Researcher: The target is the ribosomal processing cysteine protease Prp from Bacillota: MTEVVLFRDTEHNIVGYVAEGHSGYGEHGEDIVCAAISVLTQTALLSLNRVCEIREKDIEFELEDGYIRAMLSGDIEAEAREKANIVLGSMTVGLESVAEQYPDFITLKYREVD

The starting binder is a nanobody, numbered sequentially along its chain: QVQLQESGGGLVQAGGSLRLSCAASGNISRIIYMGWYRQAPGKERELVAGIIIGFGTNYADSVKGRFTISRDNAKNTVYLQMNSLKPEDTAVYYCAVSKRYRPGDPEKYAYWGQGTQVTVSS

Co-folded model of the target and the binder:
Amino acid sequence: MTEVVLFRDTEHNIVGYVAEGHSGYGEHGEDIVCAAISVLTQTALLSLNRVCEIREKDIEFELEDGYIRAMLSGDIEAEAREKANIVLGSMTVGLESVAEQYPDFITLKYREVD
Amino acid sequence: QVQLQESGGGLVQAGGSLRLSCAASGNISRIIYMGWYRQAPGKERELVAGIIIGFGTNYADSVKGRFTISRDNAKNTVYLQMNSLKPEDTAVYYCAVSKRYRPGDPEKYAYWGQGTQVTVSS
Repeated sequence: MTEVVLFRDTEHNIVGYVAEGHSGYGEHGEDIVCAAISVLTQTALLSLNRVCEIREKDIEFELEDGYIRAMLSGDIEAEAREKANIVLGSMTVGLESVAEQYPDFITLKYREVD
Repeated sequence: QVQLQESGGGLVQAGGSLRLSCAASGNISRIIYMGWYRQAPGKERELVAGIIIGFGTNYADSVKGRFTISRDNAKNTVYLQMNSLKPEDTAVYYCAVSKRYRPGDPEKYAYWGQGTQVTVSS
């Protein structure tokens, strides 16, 4: 069972996420869901830097086997923030699709940040 | 438990080259970070180069273009190729590996080698 928490700002844009429990260990079918979550969340983190051109110091992140956390932090330019909203929105669409298809293997939650 | 075996340090003249190696053994599954740090006498330990597996490499500005970090996936070994060495590169070089990575605090969860001395004479 993988738990994913998406953090939203007051404008409903995704500003961060935590995914935990997506290691490669599990029963039949769980490996596919873990791989999907891993690719979606890792690609989003890479894209914040490589596609959105957000500096590494403006992304608070932590990586461990079966654990990823990323939060936008610091002073981010408006253009880069618009790109990040698209990248994180795309990741969110993917995670929602996985949760709909495999409800027994993923819990998807939303939290508001002040 | 992760054990680290460093090698390749020594004495070299300015302009010369050395290649440091660090082999990781023990419970080495799920290592996601491998790096080289150095500490000169009277100074704080500083990052030289690091690899975040799947995410890329980084270098201290003082070594960019001269040093190259690389990894042998099959042997869980990280290398530091040091070219165009300068006397200011003289330090104890430490290998670090971690199963967890966080920018700004990579040392918190790292396993460390005992260090290898690099001395660059003029």

Where do they meet?

Modeller: The structures and binding changes here are all computational predictions, not observations. The target offers a helix bearing Gln42, Leu45, Leu46 and Arg50, beside a strand where hydrophobic Phe61 and Leu63 alternate with acidic Glu62 and Glu64, followed by Asp65 in a loop. The binder's CDR1 lies by Leu63 and Asp65, CDR2 meets the helix, and CDR3 follows the strand.

Researcher: The first variant changes Ile32 to Arg in CDR1 and Phe55 to Thr in CDR2. Both original residues touch target Leu63, and Phe55 also meets Gln42, Leu45 and Leu46. What happens?

Modeller: Predicted binding is much weaker, with no reliable placement of the binder. A charge and a small polar side chain probably cover those leucines poorly. The starting design remains the running best.

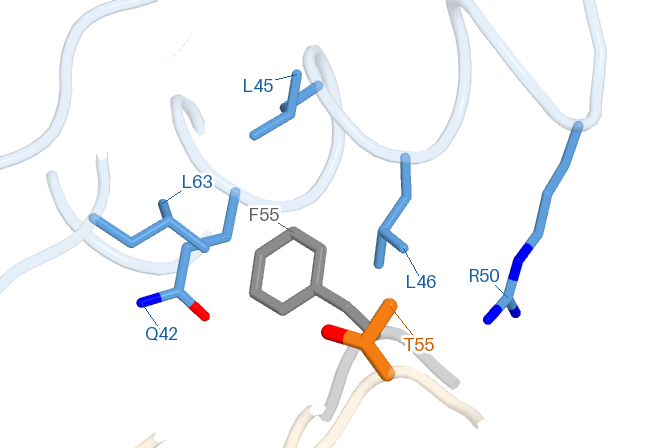
Phe55 to Thr, overlaid on the earlier pose near Leu45, Leu46 and Leu63, with the old side chain gray, the new one orange and target residues blue. Throughout, dashed lines are the polar contacts of just the one model drawn; the discussion ignores those that don't recur across predictions.

Researcher: What about Arg30 to Lys with Ile53 to Arg? Arg30 forms a salt bridge with target Asp65, while Ile53 has no consistent contact.

Modeller: This is expected to enhance affinity. Lys30 still touches Asp65, and Arg53 takes over the salt bridge. Having both positive side chains available to that acidic loop may help. Both mutations enter the running best.

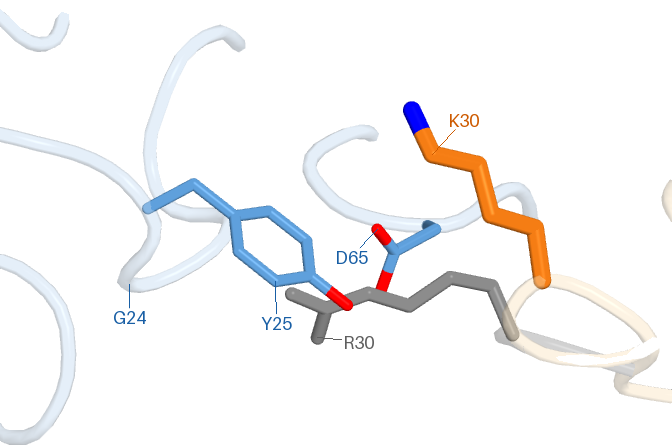
Arg30 to Lys, with target Gly24, Tyr25 and Asp65.

Researcher: Next come Arg53 to Asn and, in CDR3, Tyr101 to Trp. Arg53 pairs with target Asp65. Tyr101 touches Phe61 and hydrogen-bonds to Glu56 and, backbone to backbone, Leu63.

Modeller: The pair is expected to reduce affinity sharply, and the binding arrangement becomes uncertain. Asn cannot make the salt bridge and Trp may crowd the strand, but their effects cannot be separated. Neither is kept.

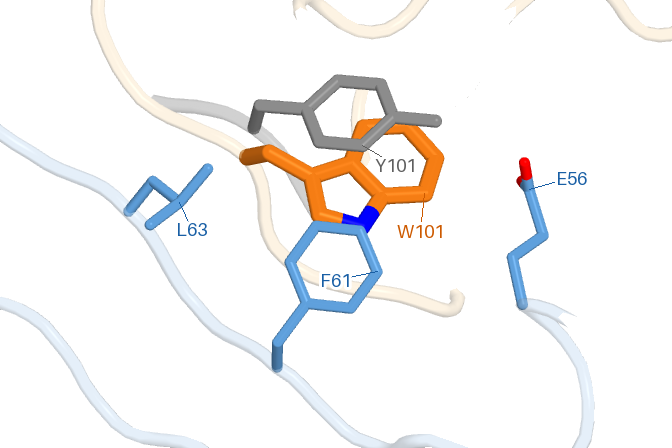
Tyr101 to Trp, with target Glu56, Phe61 and Leu63.

Researcher: And Phe55 to Trp with Pro103 to Ser? Phe55 rests against target Gln42, Leu45, Leu46 and Leu63, and Pro103 against Glu56 and Phe61.

Modeller: Predicted binding is much stronger, making this the running best. Trp55 spans target Leu45, Asn49, Glu56 and Phe61, and its backbone hydrogen-bonds to Arg50. Ser103 hydrogen-bonds to the backbone of Ile59 and Phe61. Unlike proline, serine has a backbone NH and a hydroxyl, which plausibly suit an exposed strand edge, while the larger ring links helix and strand. The Asp65 salt bridge also passes from binder Arg53 to Lys30.

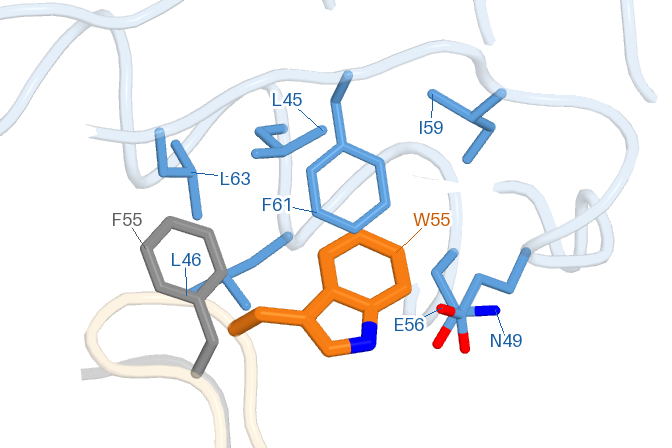
Phe55 to Trp, with target Leu45, Asn49, Glu56 and Phe61.

Researcher: How about Ile52 to Trp with Arg102 to Tyr? Ile52 grazes target Leu63, and Arg102 lies against Glu62, near the like-charged Arg69.

Modeller: Predicted binding is far weaker, with no dependable pose, so the running best stands. Trp may be too bulky here, and Tyr gives up a positive charge beside an acidic residue.

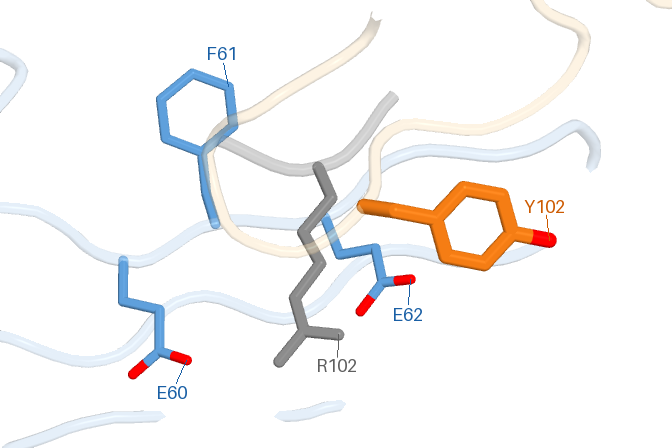
Arg102 to Tyr, overlaid on the earlier pose beside target Glu60, Phe61 and Glu62.

Researcher: Take Arg100 to Glu and Arg102 to Leu. Arg100 forms salt bridges with target Glu62 and Glu64, and Arg102 touches Glu62.

Modeller: A large loss of affinity is expected, and the complex has no trustworthy arrangement. Removing both positive charges and facing the glutamates with another acid probably turns attraction into repulsion. Both arginines stay.

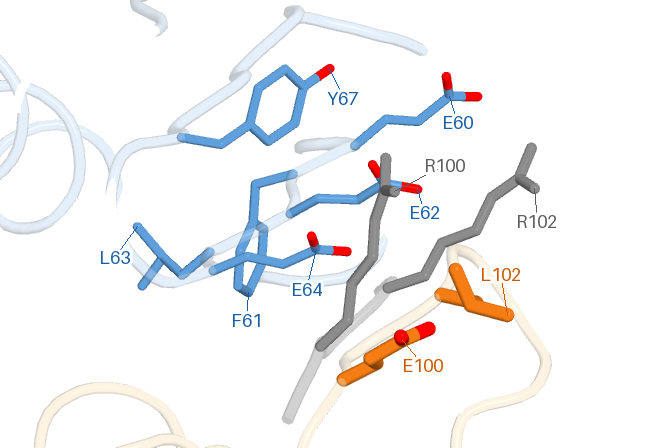
Arg100 to Glu and Arg102 to Leu, with target Glu60, Glu62 and Glu64.

Researcher: Now binder Gly56 to Leu and Tyr101 to Leu. Gly56 skims target Arg50, while Tyr101 touches Phe61 and hydrogen-bonds to Glu56 and the Leu63 backbone.

Modeller: Predicted binding is weaker, and both are dropped. The binder shifts, with Leu56 meeting target Gln42, Thr43 and Leu46. Leu101 keeps the backbone bond but loses Phe61 and Glu56. Binder Trp55 leaves Leu45 and Asn49, and Lys30 loses its salt bridge, so the new contacts seem to cost more useful ones.

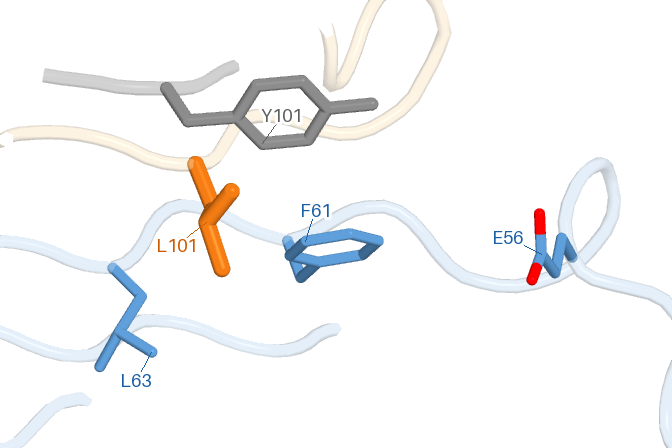
Tyr101 to Leu, with target Glu56, Phe61 and Leu63.

Researcher: What if Ile52 to Trp comes with Tyr109 to Arg? Ile52 only brushes target Leu63, and Tyr109 hydrogen-bonds to Glu62.

Modeller: That is expected to reduce affinity greatly, leaving the running best unchanged. Trp52 reaches target Leu45, Leu46, Phe61 and Leu63, but the pose moves and binder Trp55 loses Leu45, Asn49 and Glu56. The tryptophans may compete for one surface. Arg109 finds no steady partner despite its charge.

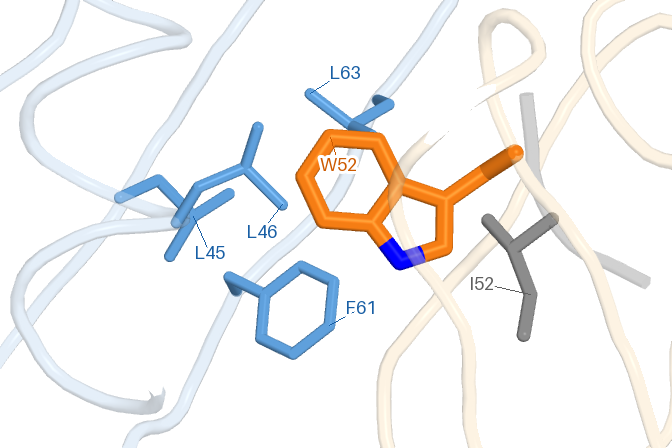
Ile52 to Trp, with target Leu45, Leu46, Phe61 and Leu63.

Researcher: Consider Ile32 to Val and Gly54 to Leu. Ile32 sits against target Leu63, and Gly54 makes only glancing contact with Gln42 and Leu46.

Modeller: Predicted binding is stronger, and both join the running best. Leu54 nestles against target Gln42, Leu46 and Leu63, while Val32 lightly touches Leu63, Glu64 and Asp65. Leucine probably fills hydrophobic space that glycine leaves empty, and the smaller valine may give it room.

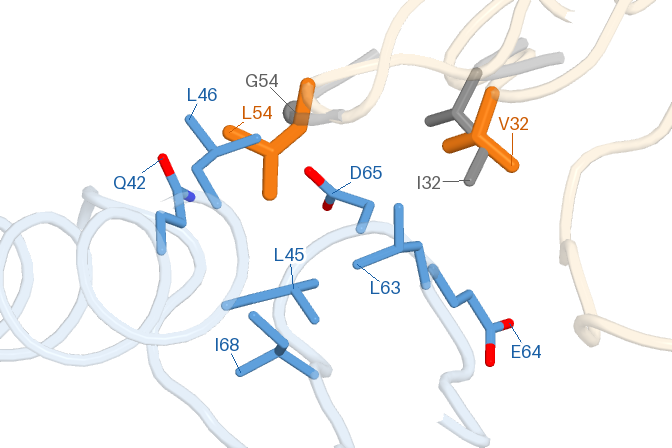
Gly54 to Leu and Ile32 to Val, with target Gln42, Leu46, Leu63, Glu64 and Asp65.

Researcher: What of Trp55 to Phe with Ser103 to Thr? Trp55 covers target Leu45, Asn49, Glu56 and Phe61 and hydrogen-bonds to Glu56 and Arg50. Ser103 bonds to the Phe61 backbone.

Modeller: These are expected to reduce affinity and are not kept. Phe55 covers the same residues but loses its hydrogen bonds, while Thr103 retains backbone bonding and also touches target Glu60. The missing indole NH may matter, though threonine's branching could contribute.

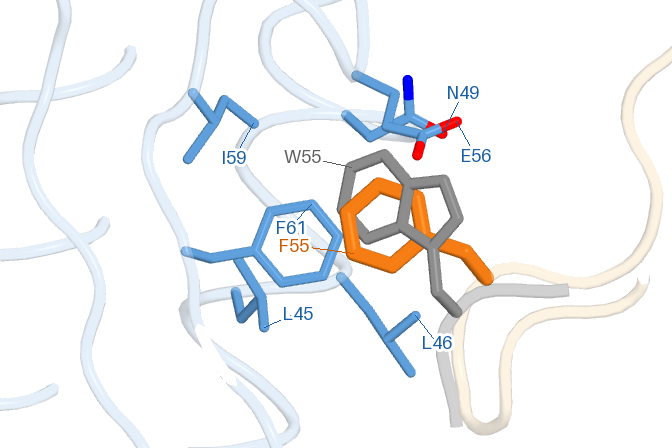
Trp55 to Phe, with target Leu45, Asn49, Glu56 and Phe61.

Researcher: Then Leu54 to Asn and Arg102 to Lys? Leu54 contacts target Gln42, Leu46 and Leu63, and Arg102 now has a salt bridge with Glu62.

Modeller: Predicted binding weakens, so the running best holds. Asn54 makes no lasting contact, Lys102 touches Glu62 without the salt bridge, and binder Trp55 loses its hydrogen bond to Glu56. A polar amide probably suits the leucines poorly, and lysine may not reproduce arginine's geometry.

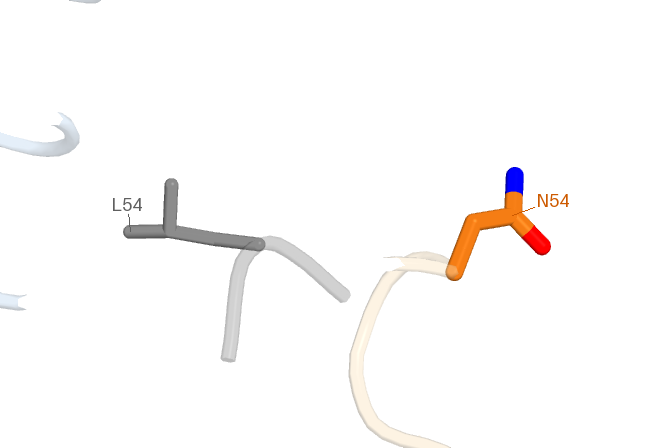
Leu54 to Asn, with the earlier binder overlaid on the new pose and no target residue near enough to draw.

Researcher: And Ile52 to Val with Tyr101 to Val? Ile52 lightly touches target Glu56, Phe61 and Leu63. Tyr101 leans on Phe61 and pairs with the Leu63 backbone.

Modeller: Affinity is expected to fall, and neither is retained. Val52 contacts target Phe61, while Val101 keeps the backbone bond and trades Phe61 for Leu63. As with leucine at 101, an aliphatic side chain seems a poor substitute for tyrosine's ring against Phe61.

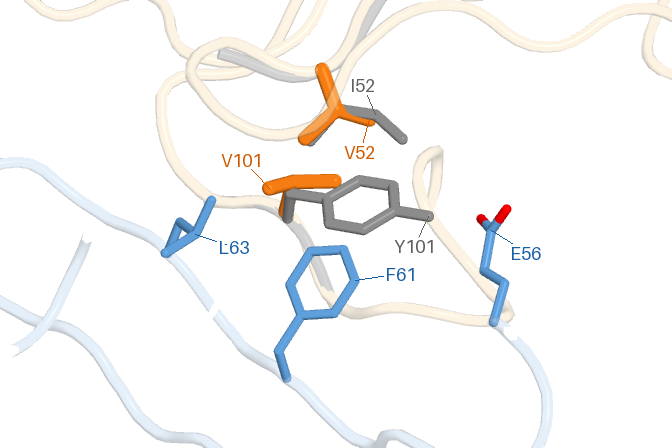
Tyr101 to Val and Ile52 to Val, with target Glu56, Phe61 and Leu63.

Researcher: Next are Trp55 to Tyr and Arg102 to Glu. Trp55 spans target Leu45, Asn49, Glu56 and Phe61, and Arg102 pairs with Glu62.

Modeller: Predicted binding is much weaker, without a credible placement, so both are discarded. Glu102 would probably repel target Glu62, and tyrosine may not match the indole's shape or hydrogen bonding.

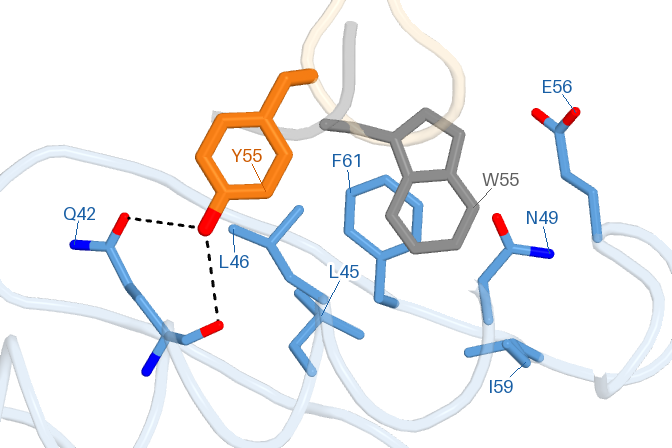
Trp55 to Tyr, with target Leu45, Asn49, Glu56 and Phe61.

Researcher: How do Asn58 to Gln and Ser103 to Arg fare? Binder Asn58 grazes target Glu56, and Ser103 touches Phe61 and bonds to its backbone.

Modeller: They are expected to reduce affinity, and the running best remains. Gln58 is just as peripheral. Arg103 contacts target Glu56, Lys57 and Phe61, bonds to the Ile59 backbone and keeps backbone pairing with Phe61. Losing serine's side-chain bond to Phe61 may matter, but the contacts do not clearly explain the result.

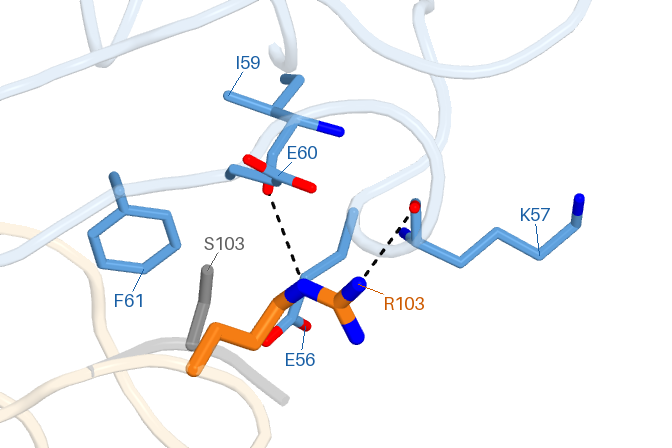
Ser103 to Arg, with target Glu56, Lys57, Ile59 and Phe61.

Researcher: What about Leu54 to Asn with Ser103 to His? Leu54 meets target Gln42, Leu46 and Leu63, and Ser103 bonds to the Phe61 backbone.

Modeller: The prediction is weaker binding, so neither carries forward. Asn54 retains only target Gln42, again suggesting that the leucines need a hydrophobic partner. His103 touches Glu56 and Phe61 and keeps backbone pairing, but lacks serine's side-chain bond. Binder Trp55 also loses its bond to Glu56.

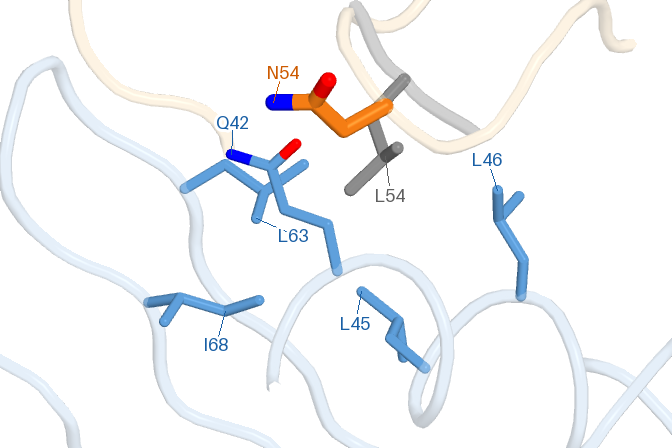
Leu54 to Asn, with target Gln42, Leu46 and Leu63.

Researcher: And Arg102 to Ala with Ser103 to Ile? Arg102 forms a salt bridge with target Glu62, and Ser103 bonds to the Phe61 backbone.

Modeller: These are expected to reduce affinity substantially and are left out. Ala102 still touches target Glu62, and Ile103 contacts Glu56, Glu60 and Phe61 with backbone pairing intact. The salt bridge and hydroxyl bond are gone, however, and nonpolar contact apparently cannot replace them.

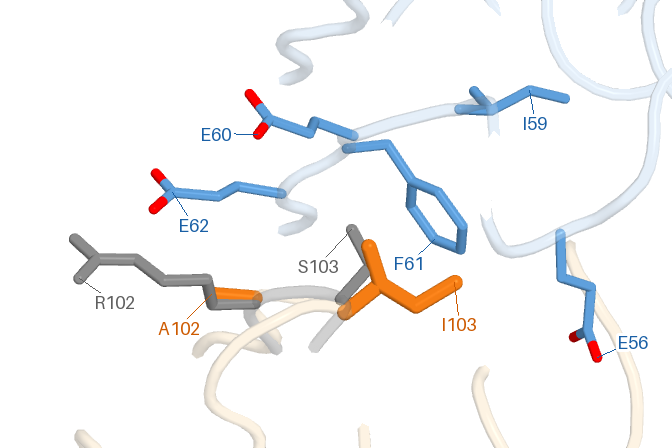
Ser103 to Ile and Arg102 to Ala, with target Glu56, Glu60, Phe61 and Glu62.

Researcher: Which design is best overall?

Modeller: The one carrying Arg30 to Lys, Ile32 to Val, Ile53 to Arg, Gly54 to Leu, Phe55 to Trp and Pro103 to Ser. Its modelled interface is confident, and its predicted binding is much stronger than the starting design's.

Its sequence is: QVQLQESGGGLVQAGGSLRLSCAASGNISKIVYMGWYRQAPGKERELVAGIIRLWGTNYADSVKGRFTISRDNAKNTVYLQMNSLKPEDTAVYYCAVSKRYRSGDPEKYAYWGQGTQVTVSS

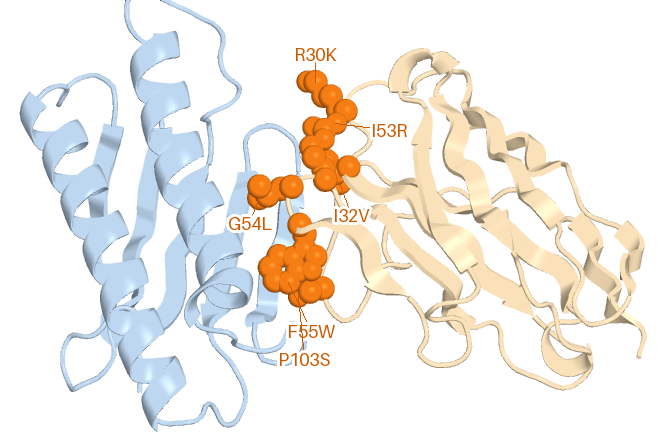
The final complex, with the target pale blue, the binder pale orange and side chains that differ from the start as orange spheres.

Researcher: What does this target want from a binder?

Modeller: Since the mutations come in pairs, individual preferences are inferences. In CDR2, the predictions favor hydrophobic Leu54 against target Leu46 and Leu63, and Trp55 spanning Leu45 and Phe61 while hydrogen-bonding to Glu56. In CDR3, they favor backbone pairing with the target's strand, with aromatic Tyr101 against Phe61 and small, polar Ser103 bonding to its backbone. Positive side chains suit the acidic stretch: binder Arg100 and Arg102 for Glu62, Arg100 also for Glu64, and Lys30 for Asp65.

The predictions disfavor acidic or uncharged replacements for those arginines, small polar residues at binder positions 54 and 55, larger side chains at 103, and added bulk at 52 or 56 that may push Trp55 out of place.